# Substitutions in an antibody Fv against ribosomal protein uL18

The starting design is an antibody Fv of 233 residues, modelled against large ribosomal subunit protein uL18 from Candidatus Berkelbacteria. Every structure and outcome here is a computed prediction, untested at the bench.

Target: MTRKNIRKIGVKNKIGQTMRPKLYVFRSNKEIYAQIIDGRSGKILVSASSLKIQDKKNKTQVAKIVGQKLAEKAKEASISQVIFNRRGYKYHGRVAALAEGARQSGLKF

Starting design: VH: QVQLVQSGAEVKKPGSSVKVSCKASGGSFSKYAINWVRQAPGQGLEWMGGILPIFGPTNYAQKFQGRVTITADKSTSTAYMELSSLRSEDTAVYYCARNNKPIESLEYGMDVWGQGTTVTVSS VL: QSVLTQPPSASGTPGQRVTISCSGSSSNIGGLNVNWYQQLPGTAPKLLIYDNNKRPSGVPDRFSGSKSGTSASLAISGLQSEDEADYYCAALFNFFGPNVFGGGIKLTVL

The two are predicted to dock like this:
Amino acid sequence: MTRKNIRKIGVKNKIGQTMRPKLYVFRSNKEIYAQIIDGRSGKILVSASSLKIQDKKNKTQVAKIVGQKLAEKAKEASISQVIFNRRGYKYHGRVAALAEGARQSGLKF
Amino acid sequence: QVQLVQSGAEVKKPGSSVKVSCKASGGSFSKYAINWVRQAPGQGLEWMGGILPIFGPTNYAQKFQGRVTITADKSTSTAYMELSSLRSEDTAVYYCARNNKPIESLEYGMDVWGQGTTVTVSS
Amino acid sequence: QSVLTQPPSASGTPGQRVTISCSGSSSNIGGLNVNWYQQLPGTAPKLLIYDNNKRPSGVPDRFSGSKSGTSASLAISGLQSEDEADYYCAALFNFFGPNVFGGGIKLTVL
């Protein structure tokens, strides 16, 4: 009895096909920043930060606002889906708040 | 107007290390990326790496991975590039450079350059 | 890593329009913003063009940049003797790198 091999039916004719854009998060003790980069080239497509936010008493709420701003810019750039990359940070606290804000503003990941 | 002022020329022996400083004055430091570019005698420009001081991440050219360390001290508005295991082909002018736009800008031109630091590696 | 190719030299006479080329690939010039730098002998590079075709403040409008496909061009109209320098194209991936420079082209003004 012979088992058939499953062949991948695919033509590797995807030169120019890019990976989905990647959302990277950066944070320091006081600030948070996120950027969406082109999956193939690494070019920054949109970004948002806490640097210009005046009221920083609640760092988690600030991170959520940054996520919302990032998603709004992504929409203007016709970016709807990304791969979220937390850069080794745990998915909680300010990182989770940024992700929540971005999702609430329509960014899928 | 921000200026980048680099440390002075150095003469080094093969196998040693050099650490070049780049001090920003006349403007903000931490939210602007600093890049390091070198130029060997009679040769073109070669990017070595960069740092974003406010968050700390670095990016290094593959050629220098493992030999270069780029750091920043926000309290002194100074970036550093250290190159180890020096060889004669590391003889070059080393530049720091950045743009005058913060990280939210998608414009990446380096419009502010240090004066350059000549490093000579000779036995 | 992609290499940006520039001819090693070019020349022109005062008043002439000169075009300096930079050839790359779809993985660099084709997908990235292109900058141009001028370097006078013994000095640091100076940004002439960023984001393919934009001039920083203080750069005369006789310098212009363009990008088409996998090639970029720097045009210098009304060539002057002070334009004699090395010119580098660069493709930029991110504000802290990686970056790729062309080999440079020496422009001589005859």
């Amino acid at each position: 009895m012979t088992r058939k091999n499953i062949r991948k039916i695919g033509v590797k004719n995807k030169i120019g096909q890019t990976m989905r854009p990647k959302l990277y998060v950066f944070r320091s003790n006081k600030e948070i920043y996120a950027q969406i980069i082109d999956g193939r080239s690494g070019k920054i497509l949109v970004s948002a930060s806490s640097l210009k936010i005046q009221d920083k008493k609640n760092k988690t709420q600030v991170a959520k606002i940054v996520g919302q701003k990032l998603a709004e810019k992504a929409k203007e750039a016709s970016i709807s889906q990304v791969i979220f990359n937390r850069r080794g940070y745990k998915y909680h606290g300010r990182v989770a708040a940024l992700a929540e804000g971005a999702r609430q503003s329509g960014l899928k990941f | 107007q921000v200026q980048l002022v680099q440390s002075g020329a150095e003469v080094k022996k093969p196998g040693s290390s050099v650490k070049v400083s780049c001090k920003a004055s006349g403007g903000s430091f931490s939210k602007y990326a600093i890049n390091w570019v070198r130029q060997a005698p009679g040769q073109g420009l070669e990017w070595m790496g960069g740092i974003l001081p406010i968050f700390g991440p670095t990016n290094y050219a593959q050629k220098f991975q493992g030999r270069v360390t780029i750091t920043a001290d926000k309290s002194t508005s100074t970036a550093y590039m250290e190159l180890s295991s020096l060889r004669s082909e590391d003889t070059a002018v080393y530049y720091c450079a950045r743009n005058n736009k913060p990280i939210e800008s998608l414009e990446y031109g380096m419009d502010v350059w240090g004066q350059g630091t000549t490093v000579t590696v000779s036995s | 890593q992609s290499v940006l190719t520039q001819p090693p030299s070019a020349s022109g006479t005062p008043g002439q329009r000169v075009t300096i080329s930079c050839s790359g690939s779809s993985s660099n010039i084709g997908g990235l913003n292109v900058n141009w730098y001028q370097q006078l002998p013994g000095t640091a590079p100076k940004l002439l063009i960023y984001d393919n075709n934009k001039r920083p403040s203080g750069v005369p409008d006789r310098f212009s940049g363009s990008k088409s496909g996998t090639s970029a061009s720097l045009a210098i109209s009304g060539l002057q003797s002070e334009d004699e320098a090395d010119y580098y194209c660069a493709a930029l991936f991110n504000f802290f790198g990686p970056n790729v420079f062309g080999g440079g082209i020496k422009l001589t003004v005859l």

Numbering runs sequentially along each chain. The Fv sits across several target strands and their adjoining loops. In CDR-H2, heavy-chain F55 nestles among target F26, R27, S28, E31, I32 and Y33, while heavy-chain P57 rests on target F26. CDR-H3 reaches target Y33, I44, S49 and L51, and the light chain meets target Y33, S41 and I44.

Each mutant is made from, and compared with, the best design so far, called the template.

1. The CDR-L1 substitution light-chain G31->V is predicted to strengthen binding. Glycine only grazes target S41 and K43, and valine only grazes K43, so the contacts do not explain the gain. Valine may restrain a flexible loop. This mutant becomes the template.

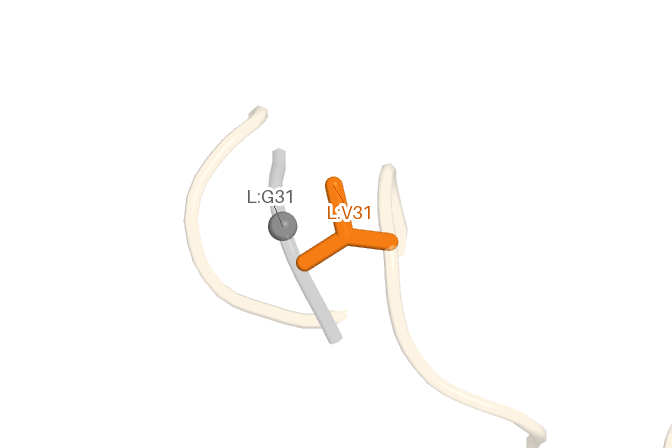
Light-chain G31->V, with the old residue in gray and the new in orange; target residues, blue in close-ups, are too distant to appear here. Here and below, any dashes link polar atoms that lie close in one sampled model; the discussion ignores those that don't recur across predictions.

2. Should heavy-chain P57->Y/E104->H be adopted, the target is expected to be held far more weakly. In the template, P57 lies against target F26, while E104 in CDR-H3 hydrogen-bonds to the side chain and backbone of target S49 and makes a backbone hydrogen bond with S47. The mutant cannot be placed reliably. Histidine may fail to reproduce those bonds, or tyrosine may crowd CDR-H2, but the two effects cannot be separated. The template stays.

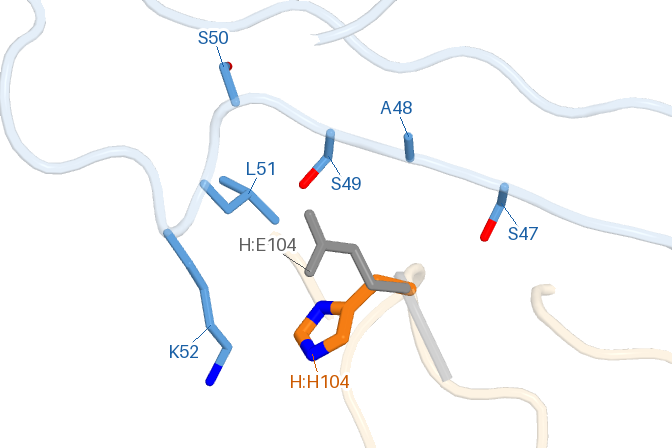
Heavy-chain E104->H, laid onto the template's pose beside target S47 through K52.

3. Heavy-chain I103->W/light-chain N94->M makes predicted binding far weaker. The isoleucine, in CDR-H3, sits against target Y33 and L51, and the asparagine, in CDR-L3, against target I44. Both replacements are larger and might not fit, but with no dependable pose and two changes at once, neither can be singled out. Neither is kept.

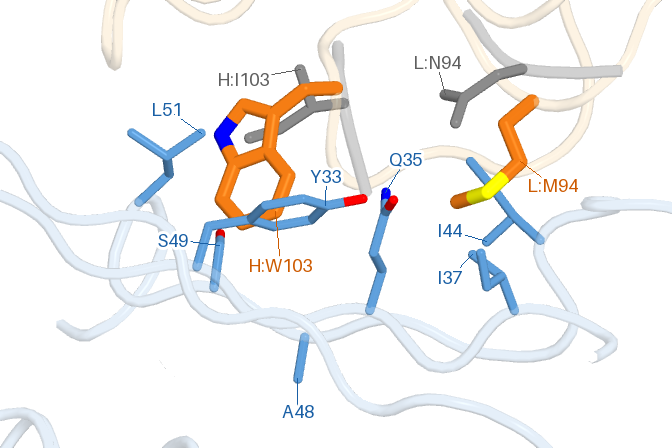
Heavy-chain I103->W/light-chain N94->M, laid onto the template's pose near target Y33, Q35, I44 and L51.

4. Once heavy-chain L106->M is introduced, the Fv is predicted to bind about as tightly as before. Leucine at this CDR-H3 position contacts target I44, and the longer methionine also reaches L45 and V46. Touching more of the target brings no clear benefit, perhaps because a flexible side chain costs more to hold still. The template keeps leucine.

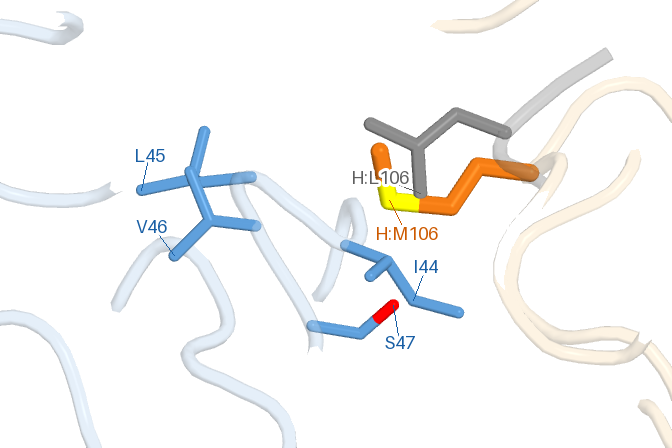
Heavy-chain L106->M beside target I44, L45, V46 and S47.

5. Calculations indicate that heavy-chain F55->Y strongly disfavors complex formation. Phenylalanine fits among target F26 to S28 and E31 to Y33, whereas the tyrosine mutant finds no convincing placement. The only addition is a hydroxyl, which suggests that this niche lacks the room or the hydrogen-bond partner for it. Phenylalanine stays.

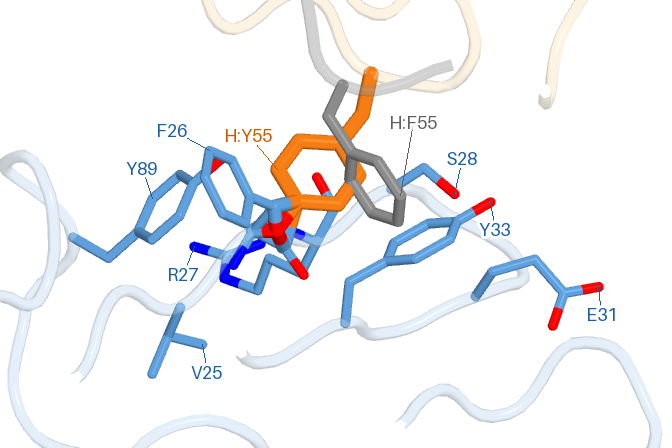
Heavy-chain F55->Y among target F26, R27, S28, E31 and Y33.

6. Across CDR-H3 and CDR-L1, heavy-chain N100->H/light-chain V31->G is predicted to weaken binding. The asparagine has no persistent target contact, the valine only brushes target K43, and the mutant's pose is uncertain. Restoring glycine undoes the gain of mutant 1 and could account for the loss, leaving histidine's own effect unknown. The template is unchanged.

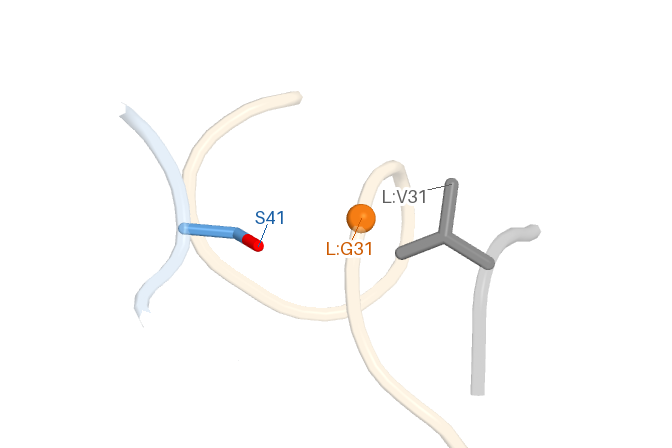
Light-chain V31->G near target S41.

7. With light-chain V31->Y, the target is expected to be held more tightly. Where valine hardly reaches target K43, tyrosine lies against D38, S41 and K43, hydrogen-bonds to D38 and makes a backbone hydrogen bond with K43. Its ring seems long enough to bridge the gap to this polar loop, and its hydroxyl suits an aspartate partner. This mutant is the new template.

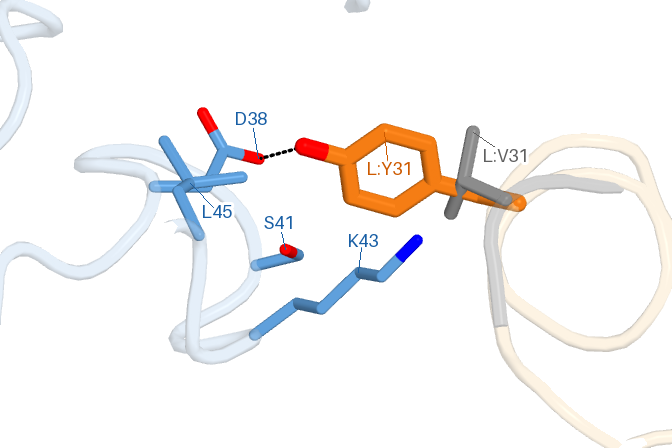
Light-chain V31->Y with target D38, S41, K43 and L45, the previous binder laid onto the new pose.

8. Heavy-chain I103->W makes computed binding far weaker. Isoleucine's fit against target Y33 and L51 gives way to a complex that cannot be modelled with confidence, probably because the indole is too bulky. Tryptophan alone could therefore explain mutant 3, although light-chain N94->M remains untested by itself. The template stands.

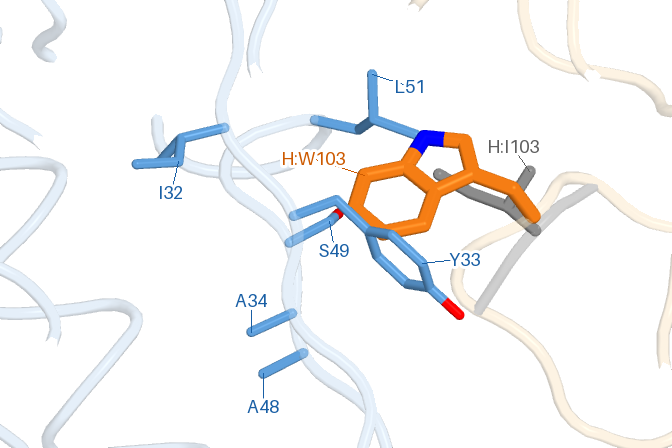
Heavy-chain I103->W, laid onto the template's pose near target Y33, S49 and L51.

9. Once heavy-chain I103->L/Y108->F is introduced, the Fv becomes a tighter binder in the model. Leucine meets target Y33 and L51 as isoleucine does, and either ring at position 108, also in CDR-H3, only skims target I44. Elsewhere, heavy-chain E104 gains contact with target A48, and light-chain F93 with target G42. The interface may settle a little differently, but neither substitution can take the credit alone. Both are carried forward.

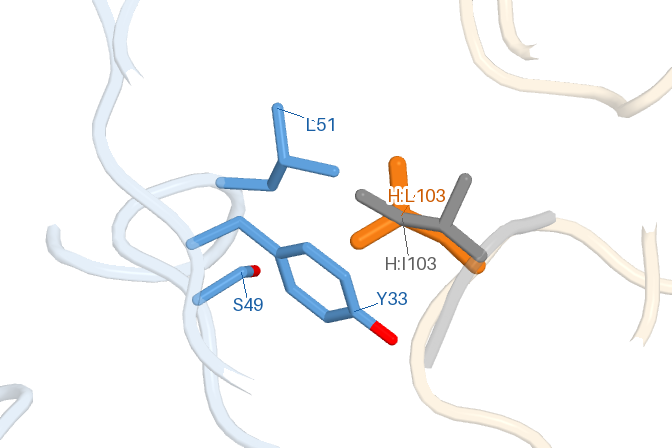
Heavy-chain I103->L beside target Y33, S49 and L51.

10. Calculations indicate that light-chain F95->V favors complex formation. Phenylalanine in CDR-L3 presses on target Y33 and I44, while valine makes only glancing contact with Y33 and Q35. However, heavy-chain L52 now meets target F26 and Y33, and heavy-chain P57 reaches target R87, although heavy-chain E104 loses target A48. Removing the ring plausibly lets CDR-H2 sit closer. Valine joins the template.

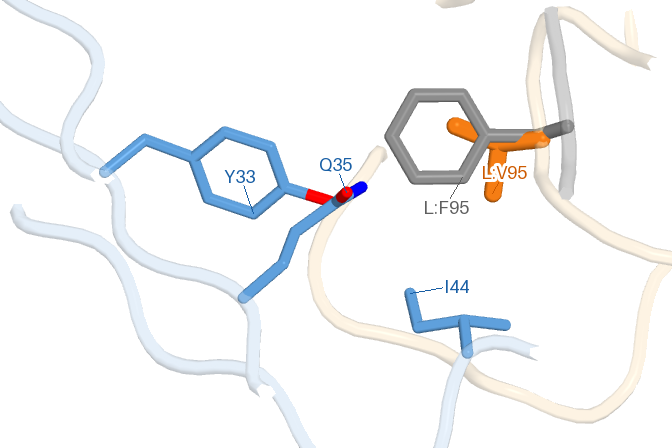
Light-chain F95->V beside target Y33, Q35 and I44.

11. The CDR-H2 substitution heavy-chain P57->M is predicted to weaken binding greatly. Methionine keeps proline's contact with target F26 but not with R87. Heavy-chain L52 also loses target F26 and Y33, and heavy-chain L103 loses its backbone hydrogen bond to target Y33. Heavy-chain E104 regains target A48 without making up the difference. Proline's rigid ring may shape the loop for its neighbors, and it stays.

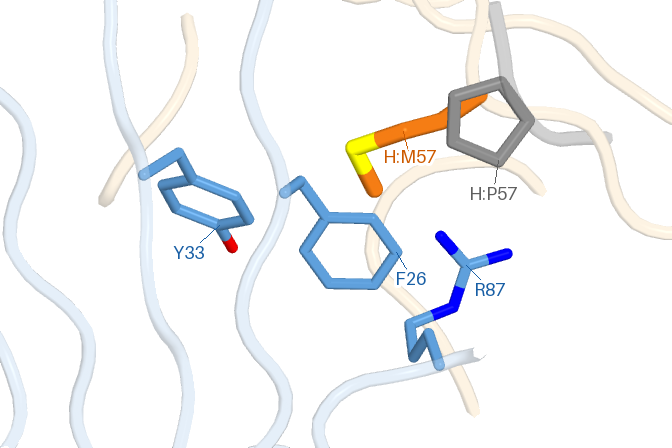
Heavy-chain P57->M beside target F26, Y33 and R87.

12. Should heavy-chain L103->M be adopted, the target is expected to be held about equally tightly. Methionine preserves the packing against target Y33 and L51 and the backbone hydrogen bond to Y33, as suits a hydrophobic side chain of similar size. Heavy-chain P57 loses target R87 at no evident cost, so that contact seems dispensable. The template retains leucine.

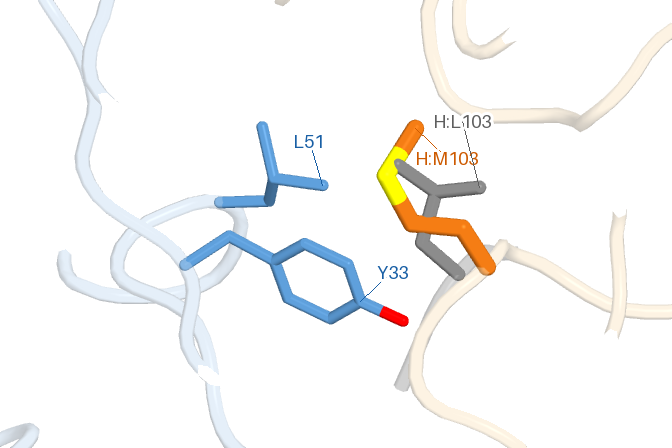
Heavy-chain L103->M beside target Y33 and L51.

13. Light-chain F96->L makes predicted binding far weaker. This CDR-L3 phenylalanine rests on target F26, whereas leucine makes no lasting contact with the target. Heavy-chain L52 also loses target F26, heavy-chain P57 loses target R87, and heavy-chain L103 loses its backbone hydrogen bond to target Y33. The ring appears to support a cluster shared by both chains, and it is retained.

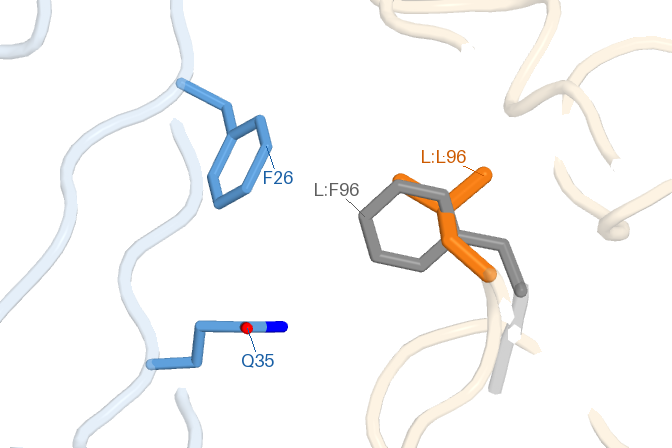
Light-chain F96->L beside target F26 and Q35.

14. Once heavy-chain P57->L is introduced, the Fv is predicted to be a far weaker binder. Leucine repeats the pattern of methionine, keeping target F26 and losing R87. Again heavy-chain L52 loses its packing and heavy-chain L103 its backbone hydrogen bond, while heavy-chain E104 regains target A48. Two hydrophobic replacements behaving alike suggest that proline's shape is what matters. The template stays.

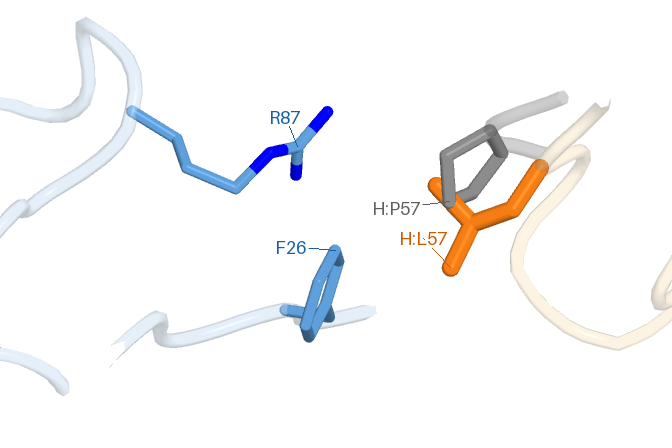
Heavy-chain P57->L beside target F26 and R87.

The best design overall is mutant 10, which differs from the start by heavy-chain I103->L/Y108->F and light-chain G31->Y/F95->V. Its predicted binding is far better than the starting design's, and its interface is modelled with confidence.

Final design: VH: QVQLVQSGAEVKKPGSSVKVSCKASGGSFSKYAINWVRQAPGQGLEWMGGILPIFGPTNYAQKFQGRVTITADKSTSTAYMELSSLRSEDTAVYYCARNNKPLESLEFGMDVWGQGTTVTVSS VL: QSVLTQPPSASGTPGQRVTISCSGSSSNIGYLNVNWYQQLPGTAPKLLIYDNNKRPSGVPDRFSGSKSGTSASLAISGLQSEDEADYYCAALFNVFGPNVFGGGIKLTVL

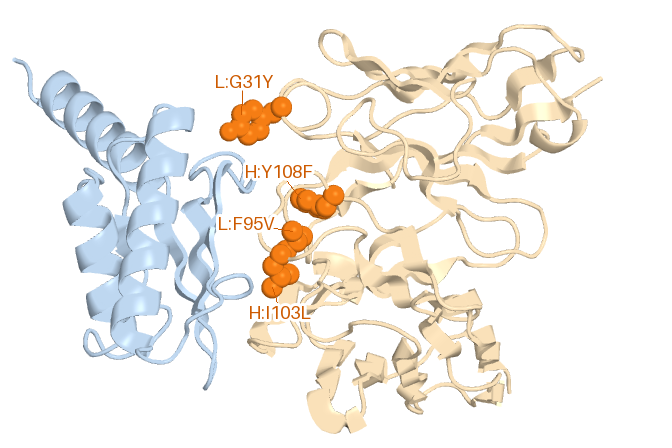
The final complex, with the target in pale blue, the binder in pale orange and side chains that differ from the start as orange spheres.

The predictions favor a binder that surrounds target F26 and Y33 with closely fitted hydrophobic side chains. That means phenylalanine at heavy-chain 55 and light-chain 96, proline at heavy-chain 57, and heavy-chain L52 packed alongside. Heavy-chain 103 suits a medium-sized side chain, such as leucine or methionine, against target Y33 and L51. At light-chain 95, the smaller valine is preferred to phenylalanine despite touching less.

Around this core, the models favor tyrosine at light-chain 31, hydrogen-bonded to target D38. The best design also pairs heavy-chain E104 with target S47 and S49, light-chain N94 with target Q35, and light-chain F93 with the target loop from S41 to I44, though none of these three is varied alone. Heavy-chain 106 accepts leucine or methionine against target I44.

The predictions argue against a hydroxyl on the ring at heavy-chain 55, methionine or leucine at heavy-chain 57, tryptophan at heavy-chain 103, glycine at light-chain 31 and leucine at light-chain 96.